User: The target is a Cro-like protein with this sequence: MNVAICDIIDHMSTLRDYIKSQPRKSRKEWADCFGISRPYLYGLMEGTRHPSLDVALRIADITEGAVPVMAWPNLAAVIRAATPTRQPRQPKRKAGVA

The starting binder is a nanobody with this sequence: DVQLVESGGGLVQAGGSLRLSCAASGFDIDDYIMYWGRQAPGKGREWVSFIIVIANLKRYASSVKGRFTISRDNAKNTLYLQMNNLKPEDTALYYCAKVSLYPSPGGGRSWGQGTQVTVSS

Backbone model:
């Protein structure tokens, strides 16, 4: 689970865009960097797969927020559904959505 | 003005307990993913537990699940890690960190200086 080598990280909001902005690395090198398989990395980059919370946090950590957890539609939907929009309150089940 | 200040570390016998605190200032923890990481001597950093505060969604590394509990006190803007049944392999510098929920150019991660936990056998 340890983040190891991938420490040059900047300014990007999606994983695909982030990787394209970085010094060239093979897909294997990127997959190793994030601790995932190559097919999974391809799926994340193309939008055909969605990450678990653990994978998304690891990506956010390694990219230092350039690819945040909220960049992933599946996770953003869950978090927004749990987040009150009218009454900021303690985190809990979905507050009344109008 | 963002600060994260960890405390509560120390020397403890195996099987013992400690409670770590992370006092946050300069931001509201409700707006972030808060987490605890650790780094043992000569090893890389390892995430331990995180909470998406507004959603109260908590996760744990498999090595600590069932022994550690993440929590927070919103009134004090403070994150906690209750560590029970401590083992020598839990010896590390423990730090808390925040990660933005939303895309933020240059608004990435902040972390504290850490608090040392040493578990003797």
């Amino acid at each position: 689970m340890n983040v190891a080598i991938c420490d040059i990280i900047d300014h990007m909001s999606t994983l695909r865009d982030y990787i394209k902005s970085q010094p060239r690395k093979s897909r294997k090198e990127w997959a190793d960097c994030f601790g995932i398989s190559r097919p999974y990395l391809y799926g994340l980059m193309e939008g055909t797969r969605h990450p678990s919370l653990d994978v998304a946090l690891r990506i956010a950590d390694i990219t230092e927020g350039a690819v945040p957890v909220m960049a992933w539609p599946n996770l953003a939907a869950v978090i927004r559904a749990a987040t009150p929009t009218r009454q900021p309150r303690q985190p809990k089940r979905k507050a009344g959505v109008a | 003005d963002v600060q994260l200040v960890e405390s509560g570390g120390g020397l403890v016998q195996a099987g013992g307990s400690l409670r770590l605190s992370c006092a946050a200032s300069g931001f509201d923890i409700d707006d972030y993913i808060m987490y605890w990481g650790r780094q043992a001597p000569g090893k890389g950093r390892e995430w331990v537990s995180f909470i998406i505060v507004i959603a109260n969604l908590k996760r744990y590394a498999s090595s600590v699940k069932g022994r550690f509990t993440i929590s927070r006190d919103n009134a004090k803007n403070t994150l906690y890690l209750q560590m029970n049944n401590l083992k020598p392999e839990d010896t590390a510098l423990y730090y808390c960190a925040k990660v933005s929920l939303y895309p933020s150019p240059g608004g990435g991660r902040s972390w504290g200086q850490g608090t040392q936990v040493t578990v003797s056998s």

Where do they meet?

Expert: The site is mostly helical. Numbering runs sequentially along each chain, without an antibody scheme. Target Asp61 meets binder Tyr35 and Arg109, and target Asp54 meets binder Trp47 and Arg59. The nanobody's CDR2 covers target Leu53, Leu57, Ile79, Ala82 and Thr83, while CDR3 lies against target Pro68 and Met70. All the structures and effects described here are computational predictions, judged at the interface rather than measured.

User: What does isoleucine in place of binder Leu57 do?

Expert: This CDR2 leucine has no consistent contact in the starting design, our baseline. Predicted binding is essentially unchanged, so the baseline stays. Isoleucine reaches target Ile79 and Ala82, but those contacts apparently add little.

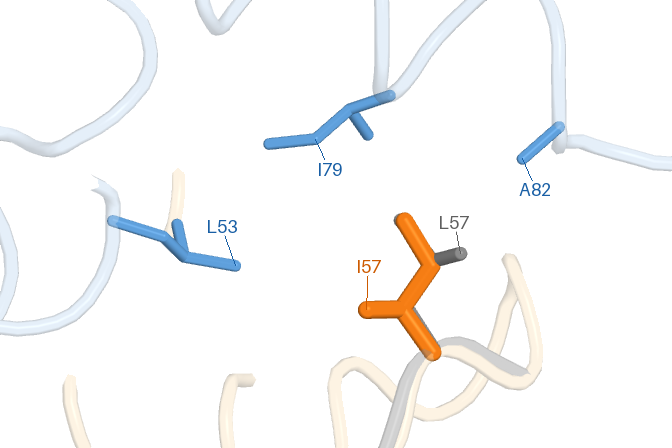
Isoleucine in place of binder Leu57, with the old side chain gray, the new one orange, and target Leu53, Ile79 and Ala82 blue. The close-ups each come from a single predicted structure, whose polar contacts are dashed; the text counts only contacts that most of the models share.

User: And leucine in place of binder Ile33?

Expert: Ile33, in CDR1, rests against target Val69. The mutant is expected to be a weaker binder and is set aside. It has no reliable pose, so one can only infer that the different branching fits poorly in these surroundings.

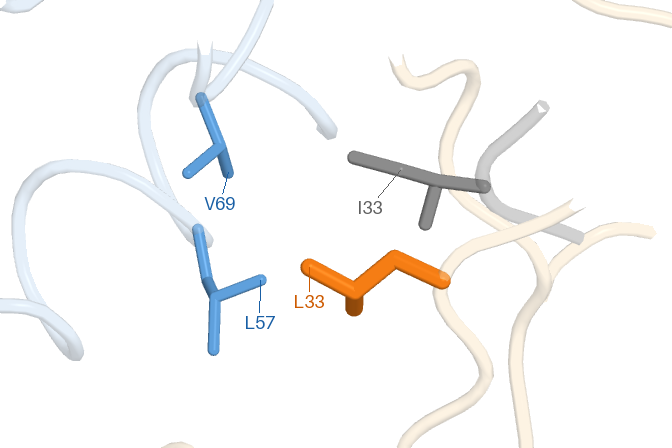
Leucine in place of binder Ile33, with target Leu57 and Val69.

User: What about phenylalanine in place of binder Ser100, with isoleucine in place of Leu101?

Expert: Both are in CDR3. Ser100 grazes target Pro68, while Leu101 lies against target Met70 and shares a backbone hydrogen bond with it. Predicted binding is reduced, and neither mutation is kept. The modelled complex is too uncertain to read. Added bulk or branching near the backbone could disturb the loop, but the two effects cannot be separated.

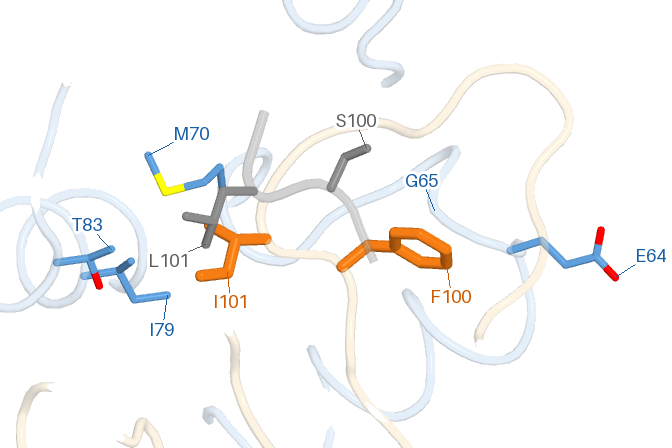
Phenylalanine and isoleucine in place of binder Ser100 and Leu101, with target Glu64, Gly65, Met70, Ile79 and Thr83.

User: How does alanine in place of binder Arg59 fare?

Expert: This CDR2 arginine forms a salt bridge with target Asp54. Predicted binding is about the same, and arginine stays. Alanine has no lasting contact and the binder shifts, which suggests that this bridge contributes little overall.

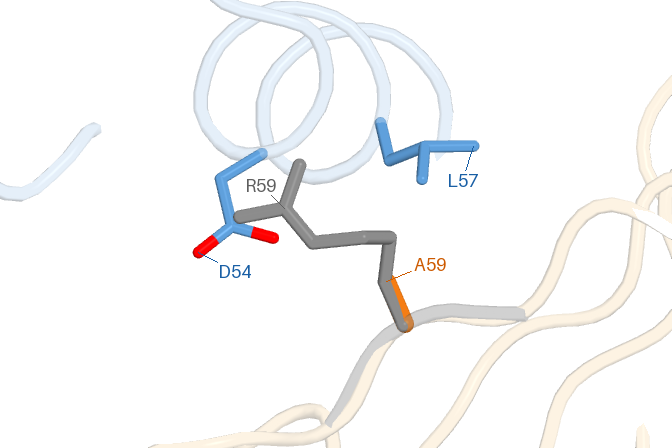
Alanine in place of binder Arg59, with target Asp54 and Leu57.

User: What happens with isoleucine in place of binder Ser104?

Expert: Ser104, in CDR3, only brushes target Gly65. This mutant is expected to be a weaker binder, so serine remains. No dependable pose emerges to explain why, though the loop may tolerate a bulky, nonpolar side chain poorly here.

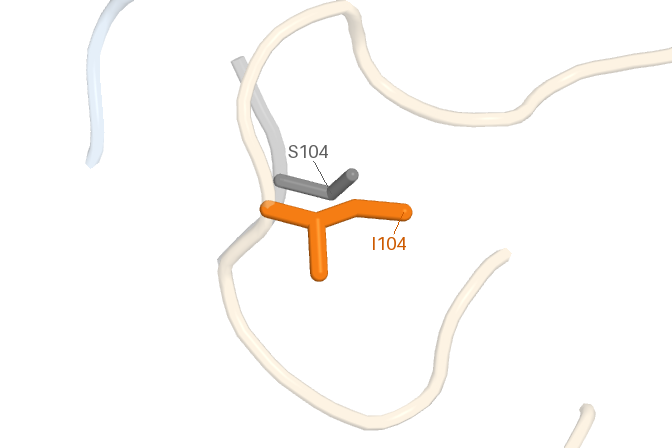
Isoleucine in place of binder Ser104, with no target residue near enough to draw.

User: And lysine in place of binder Tyr35?

Expert: This CDR1 tyrosine forms a hydrogen bond with target Asp61. Predicted binding is greatly improved, and the mutant becomes the baseline. Lysine lies against that aspartate and forms a salt bridge, so charge pairing is the likely reason. The binder also shifts: its Phe50 trades target Leu53 for Asp61, its Arg59 gains target Leu57, and its Trp47 leaves target Asp54.

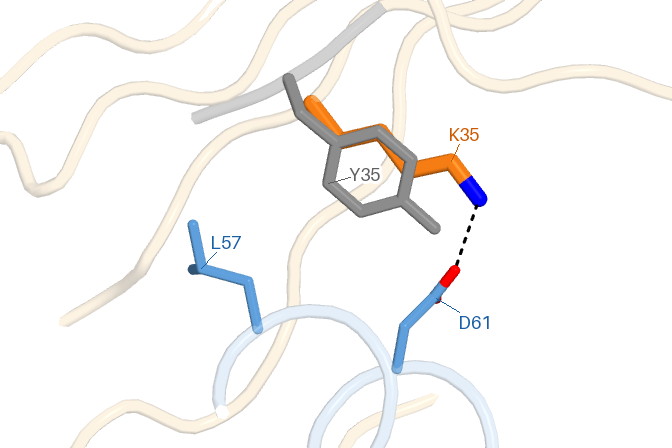
Lysine in place of binder Tyr35, with target Leu57 and Asp61.

User: What about asparagine in place of that Lys35?

Expert: The lysine holds the salt bridge to target Asp61. With asparagine, the nanobody is expected to be a much weaker binder, so lysine stays. The mutant cannot be placed reliably, but a shorter, neutral side chain presumably lacks both the reach and the charge this aspartate favors.

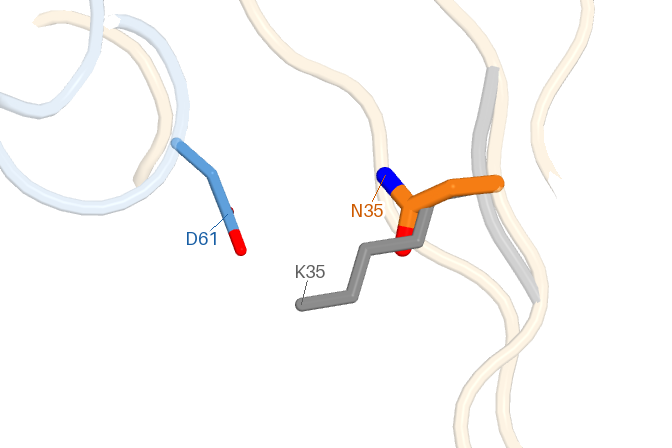
Asparagine in place of binder Lys35, with target Asp61.

User: What does proline in place of binder Ile52 do?

Expert: Ile52, in CDR2, makes a hydrophobic contact with target Ile79. Predicted binding is sharply reduced, and the baseline stands. There is no trustworthy pose. Proline restricts the backbone and removes its amide hydrogen, so it may distort CDR2 as well as give up that contact.

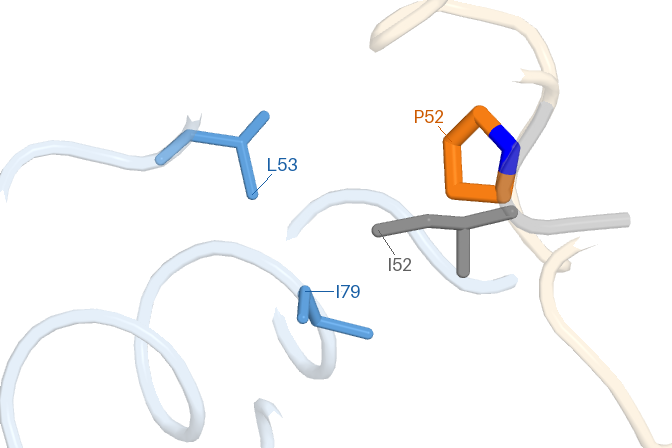
Proline in place of binder Ile52, with target Leu53 and Ile79.

User: How about lysine in place of binder Gly108?

Expert: This CDR3 glycine makes only glancing contact with target Glu64. The mutation leaves predicted binding roughly unchanged and is not kept. The pose shifts and binder Arg109 gains a hydrogen bond to the backbone of target Asp61, but the lysine finds no regular partner. Extra positive charge seems to offer little when unpaired.

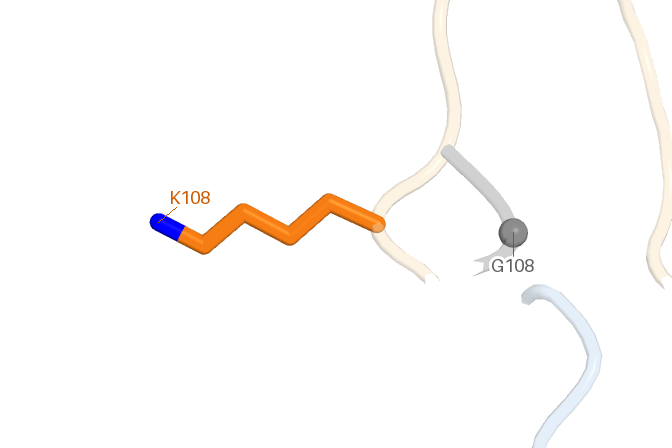
Lysine in place of binder Gly108, with no target residue near enough to draw.

User: And leucine in place of binder Val99, with proline in place of Ser100?

Expert: In the baseline, these CDR3 residues touch target Ala60 and Gly65, respectively. The double mutant is expected to be a stronger binder and becomes the baseline. Leucine now meets target Asp61 and Glu64, while proline keeps the Gly65 contact. Longer reach or a stiffer loop could help, but this comparison isolates neither.

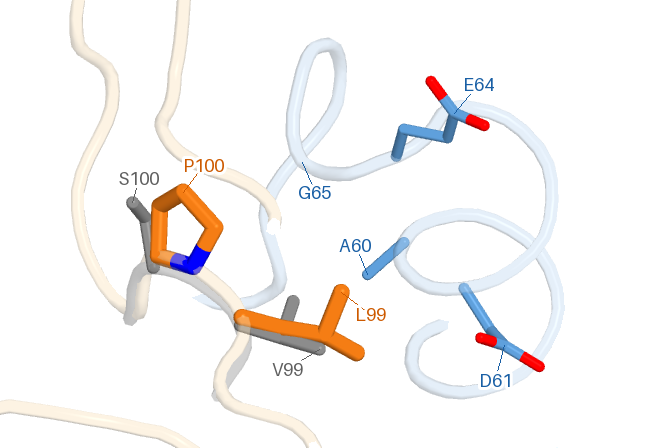
Leucine and proline in place of binder Val99 and Ser100, with target Ala60, Asp61, Glu64 and Gly65.

User: What about glutamate in place of binder Ile54, with leucine in place of Ala55?

Expert: In CDR2, Ile54 sits against target Thr83 and Ala55 against target Ala82. Predicted binding is reduced, so both mutations are dropped. Glutamate scarcely reaches Thr83, while leucine spreads over target Ile79, Ala82 and Thr83. Binder Ile52 loses target Ile79, and binder Leu57 loses target Ala82. The charge may suit this patch poorly, or the new leucine may displace its neighbors.

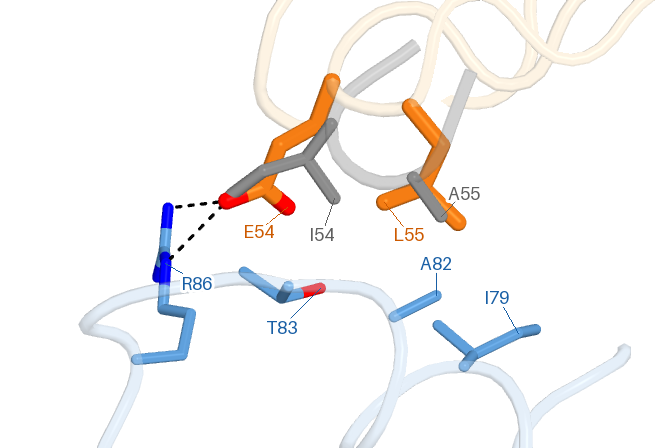
Glutamate and leucine in place of binder Ile54 and Ala55, with target Ile79, Ala82, Thr83 and Arg86.

User: And tryptophan in place of binder Ile54?

Expert: Again, the isoleucine's partner is target Thr83. The mutant is expected to be a weaker binder, and isoleucine stays. Tryptophan touches target Thr83, Arg86 and Pro88 and donates a hydrogen bond to the backbone of target Ile79. However, binder Ala55 and Leu57 both lose target Ala82, so the large ring may cost more in neighboring fit than it adds.

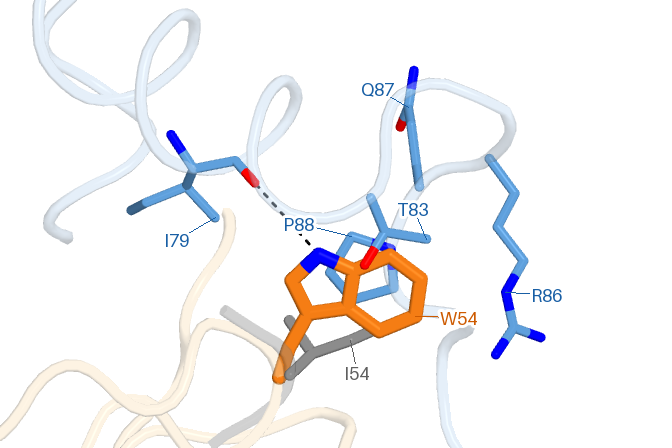
Tryptophan in place of binder Ile54, with target Ile79, Thr83, Arg86, Gln87 and Pro88.

User: What does leucine in place of binder Ile33 do on this baseline?

Expert: Here Ile33 touches target Leu57 and Val69. Predicted binding is improved, making this mutant the baseline. Leucine keeps only target Leu57, while binder Leu57 loses target Ala82 and binder Leu99 loses target Asp61. These losses do not explain the gain. Since the same mutation reduces predicted binding in the starting design, its effect probably depends on the changes at binder positions 35, 99 and 100.

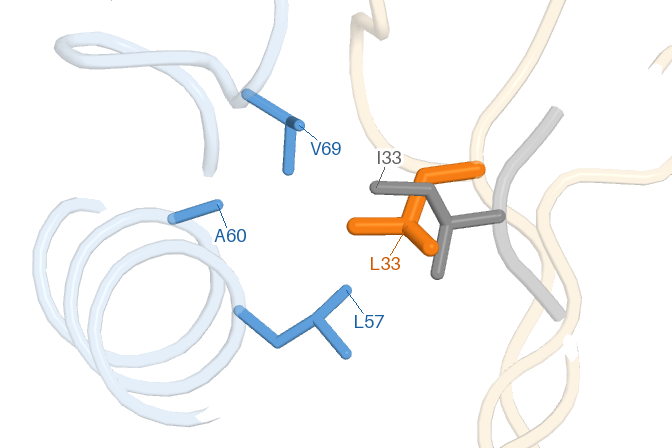
Leucine in place of binder Ile33, with target Leu57, Ala60 and Val69.

User: How about aspartate in place of binder Leu33, with phenylalanine in place of Tyr102?

Expert: Leu33 rests on target Leu57, and Tyr102, in CDR3, on target Met70. The pair is expected to give a far weaker binder and is set aside. No credible pose is available. Aspartate would bring negative charge to a hydrophobic contact on an acidic helix, and phenylalanine removes a hydroxyl, so either or both could be responsible.

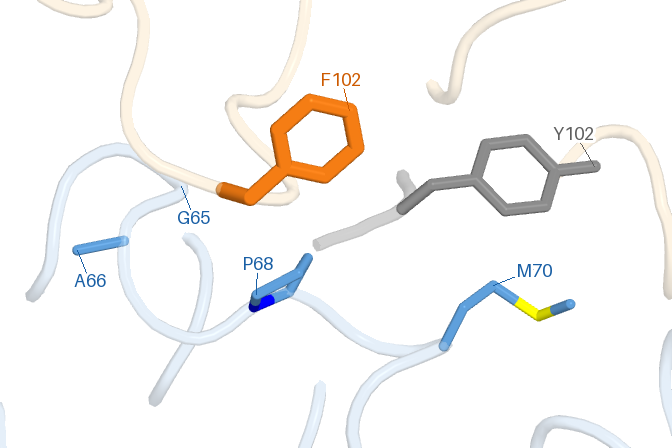
Phenylalanine in place of binder Tyr102, with target Gly65, Ala66, Pro68 and Met70.

User: What happens with asparagine in place of binder Leu99?

Expert: This leucine lies along target Glu64. Predicted binding is reduced, so leucine remains. Asparagine only skims target Ala60 and Asp61, and binder Leu57 loses target Leu53. A nonpolar side chain probably fills this space better.

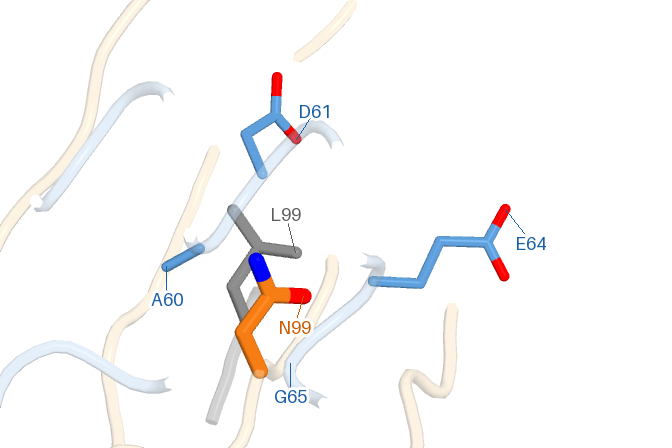
Asparagine in place of binder Leu99, with target Ala60, Asp61, Glu64 and Gly65.

User: And alanine in place of binder Pro100?

Expert: The proline sits against target Gly65. Predicted binding is practically unchanged, and the baseline keeps proline. Alanine holds the same contact, although binder Leu57 loses target Leu53. Proline's rigidity therefore seems dispensable.

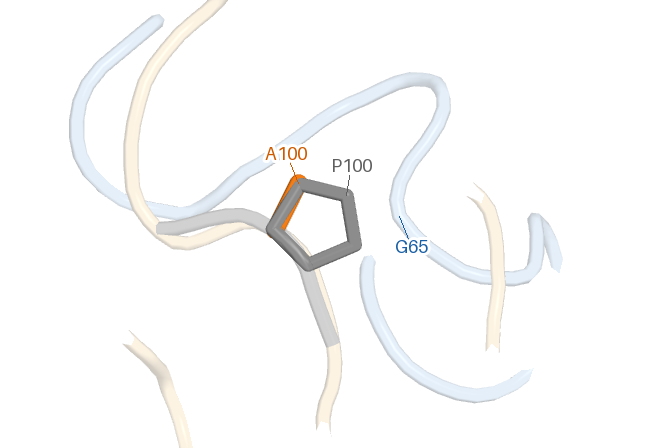
Alanine in place of binder Pro100, with target Gly65.

User: What about glutamine in place of binder Asp31?

Expert: This CDR1 aspartate has no persistent target contact. The mutant is expected to bind about equally well, so aspartate stays. Glutamine finds no stable partner either, which probably explains the indifference.

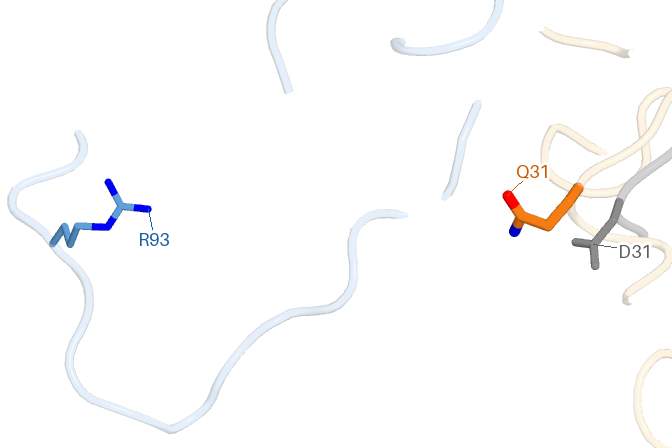
Glutamine in place of binder Asp31, with target Arg93.

User: Which design comes out best overall?

Expert: It is the current baseline, with leucine in place of Ile33, lysine in place of Tyr35, leucine in place of Val99 and proline in place of Ser100. It is expected to be a much stronger binder than the starting design, and its interface is predicted with confidence.

Its sequence is: DVQLVESGGGLVQAGGSLRLSCAASGFDIDDYLMKWGRQAPGKGREWVSFIIVIANLKRYASSVKGRFTISRDNAKNTLYLQMNNLKPEDTALYYCAKLPLYPSPGGGRSWGQGTQVTVSS

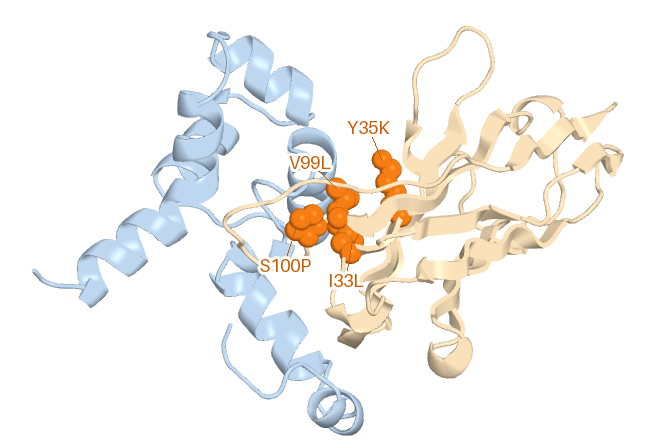
The whole final complex, with the target pale blue, the binder pale orange and the side chains that differ from the start as orange spheres.

User: What does this target want from a binder?

Expert: The predictions favor well-placed positive charge along the target's acidic stretch, above all binder Lys35 against target Asp61. Binder Arg109 also pairs with target Glu64, and binder Arg59 with target Asp54, though the latter bridge appears dispensable in the starting design. Elsewhere, binder Asp28 pairs with target Arg89.

Around these charges, they favor medium-sized hydrophobic side chains: binder Leu33, Ile52, Ile54 and Leu99 against target Leu57, Ile79, Thr83 and Glu64, respectively. The choice between leucine and isoleucine at position 33 depends on the rest of the binder. In CDR3, a compact proline or alanine suits position 100, and residues 101 to 103 cover target Met70. Backbone hydrogen bonds join binder Leu101 to target Met70 and binder Gly108 to target Glu64.

On the binder, the predictions disfavor asparagine at 35 or 99, proline at 52, tryptophan at 54 and isoleucine at 104. They also disfavor, as pairs, Phe100 with Ile101, Glu54 with Leu55, and Asp33 with Phe102. A larger side chain can touch more of this target and still reduce predicted binding.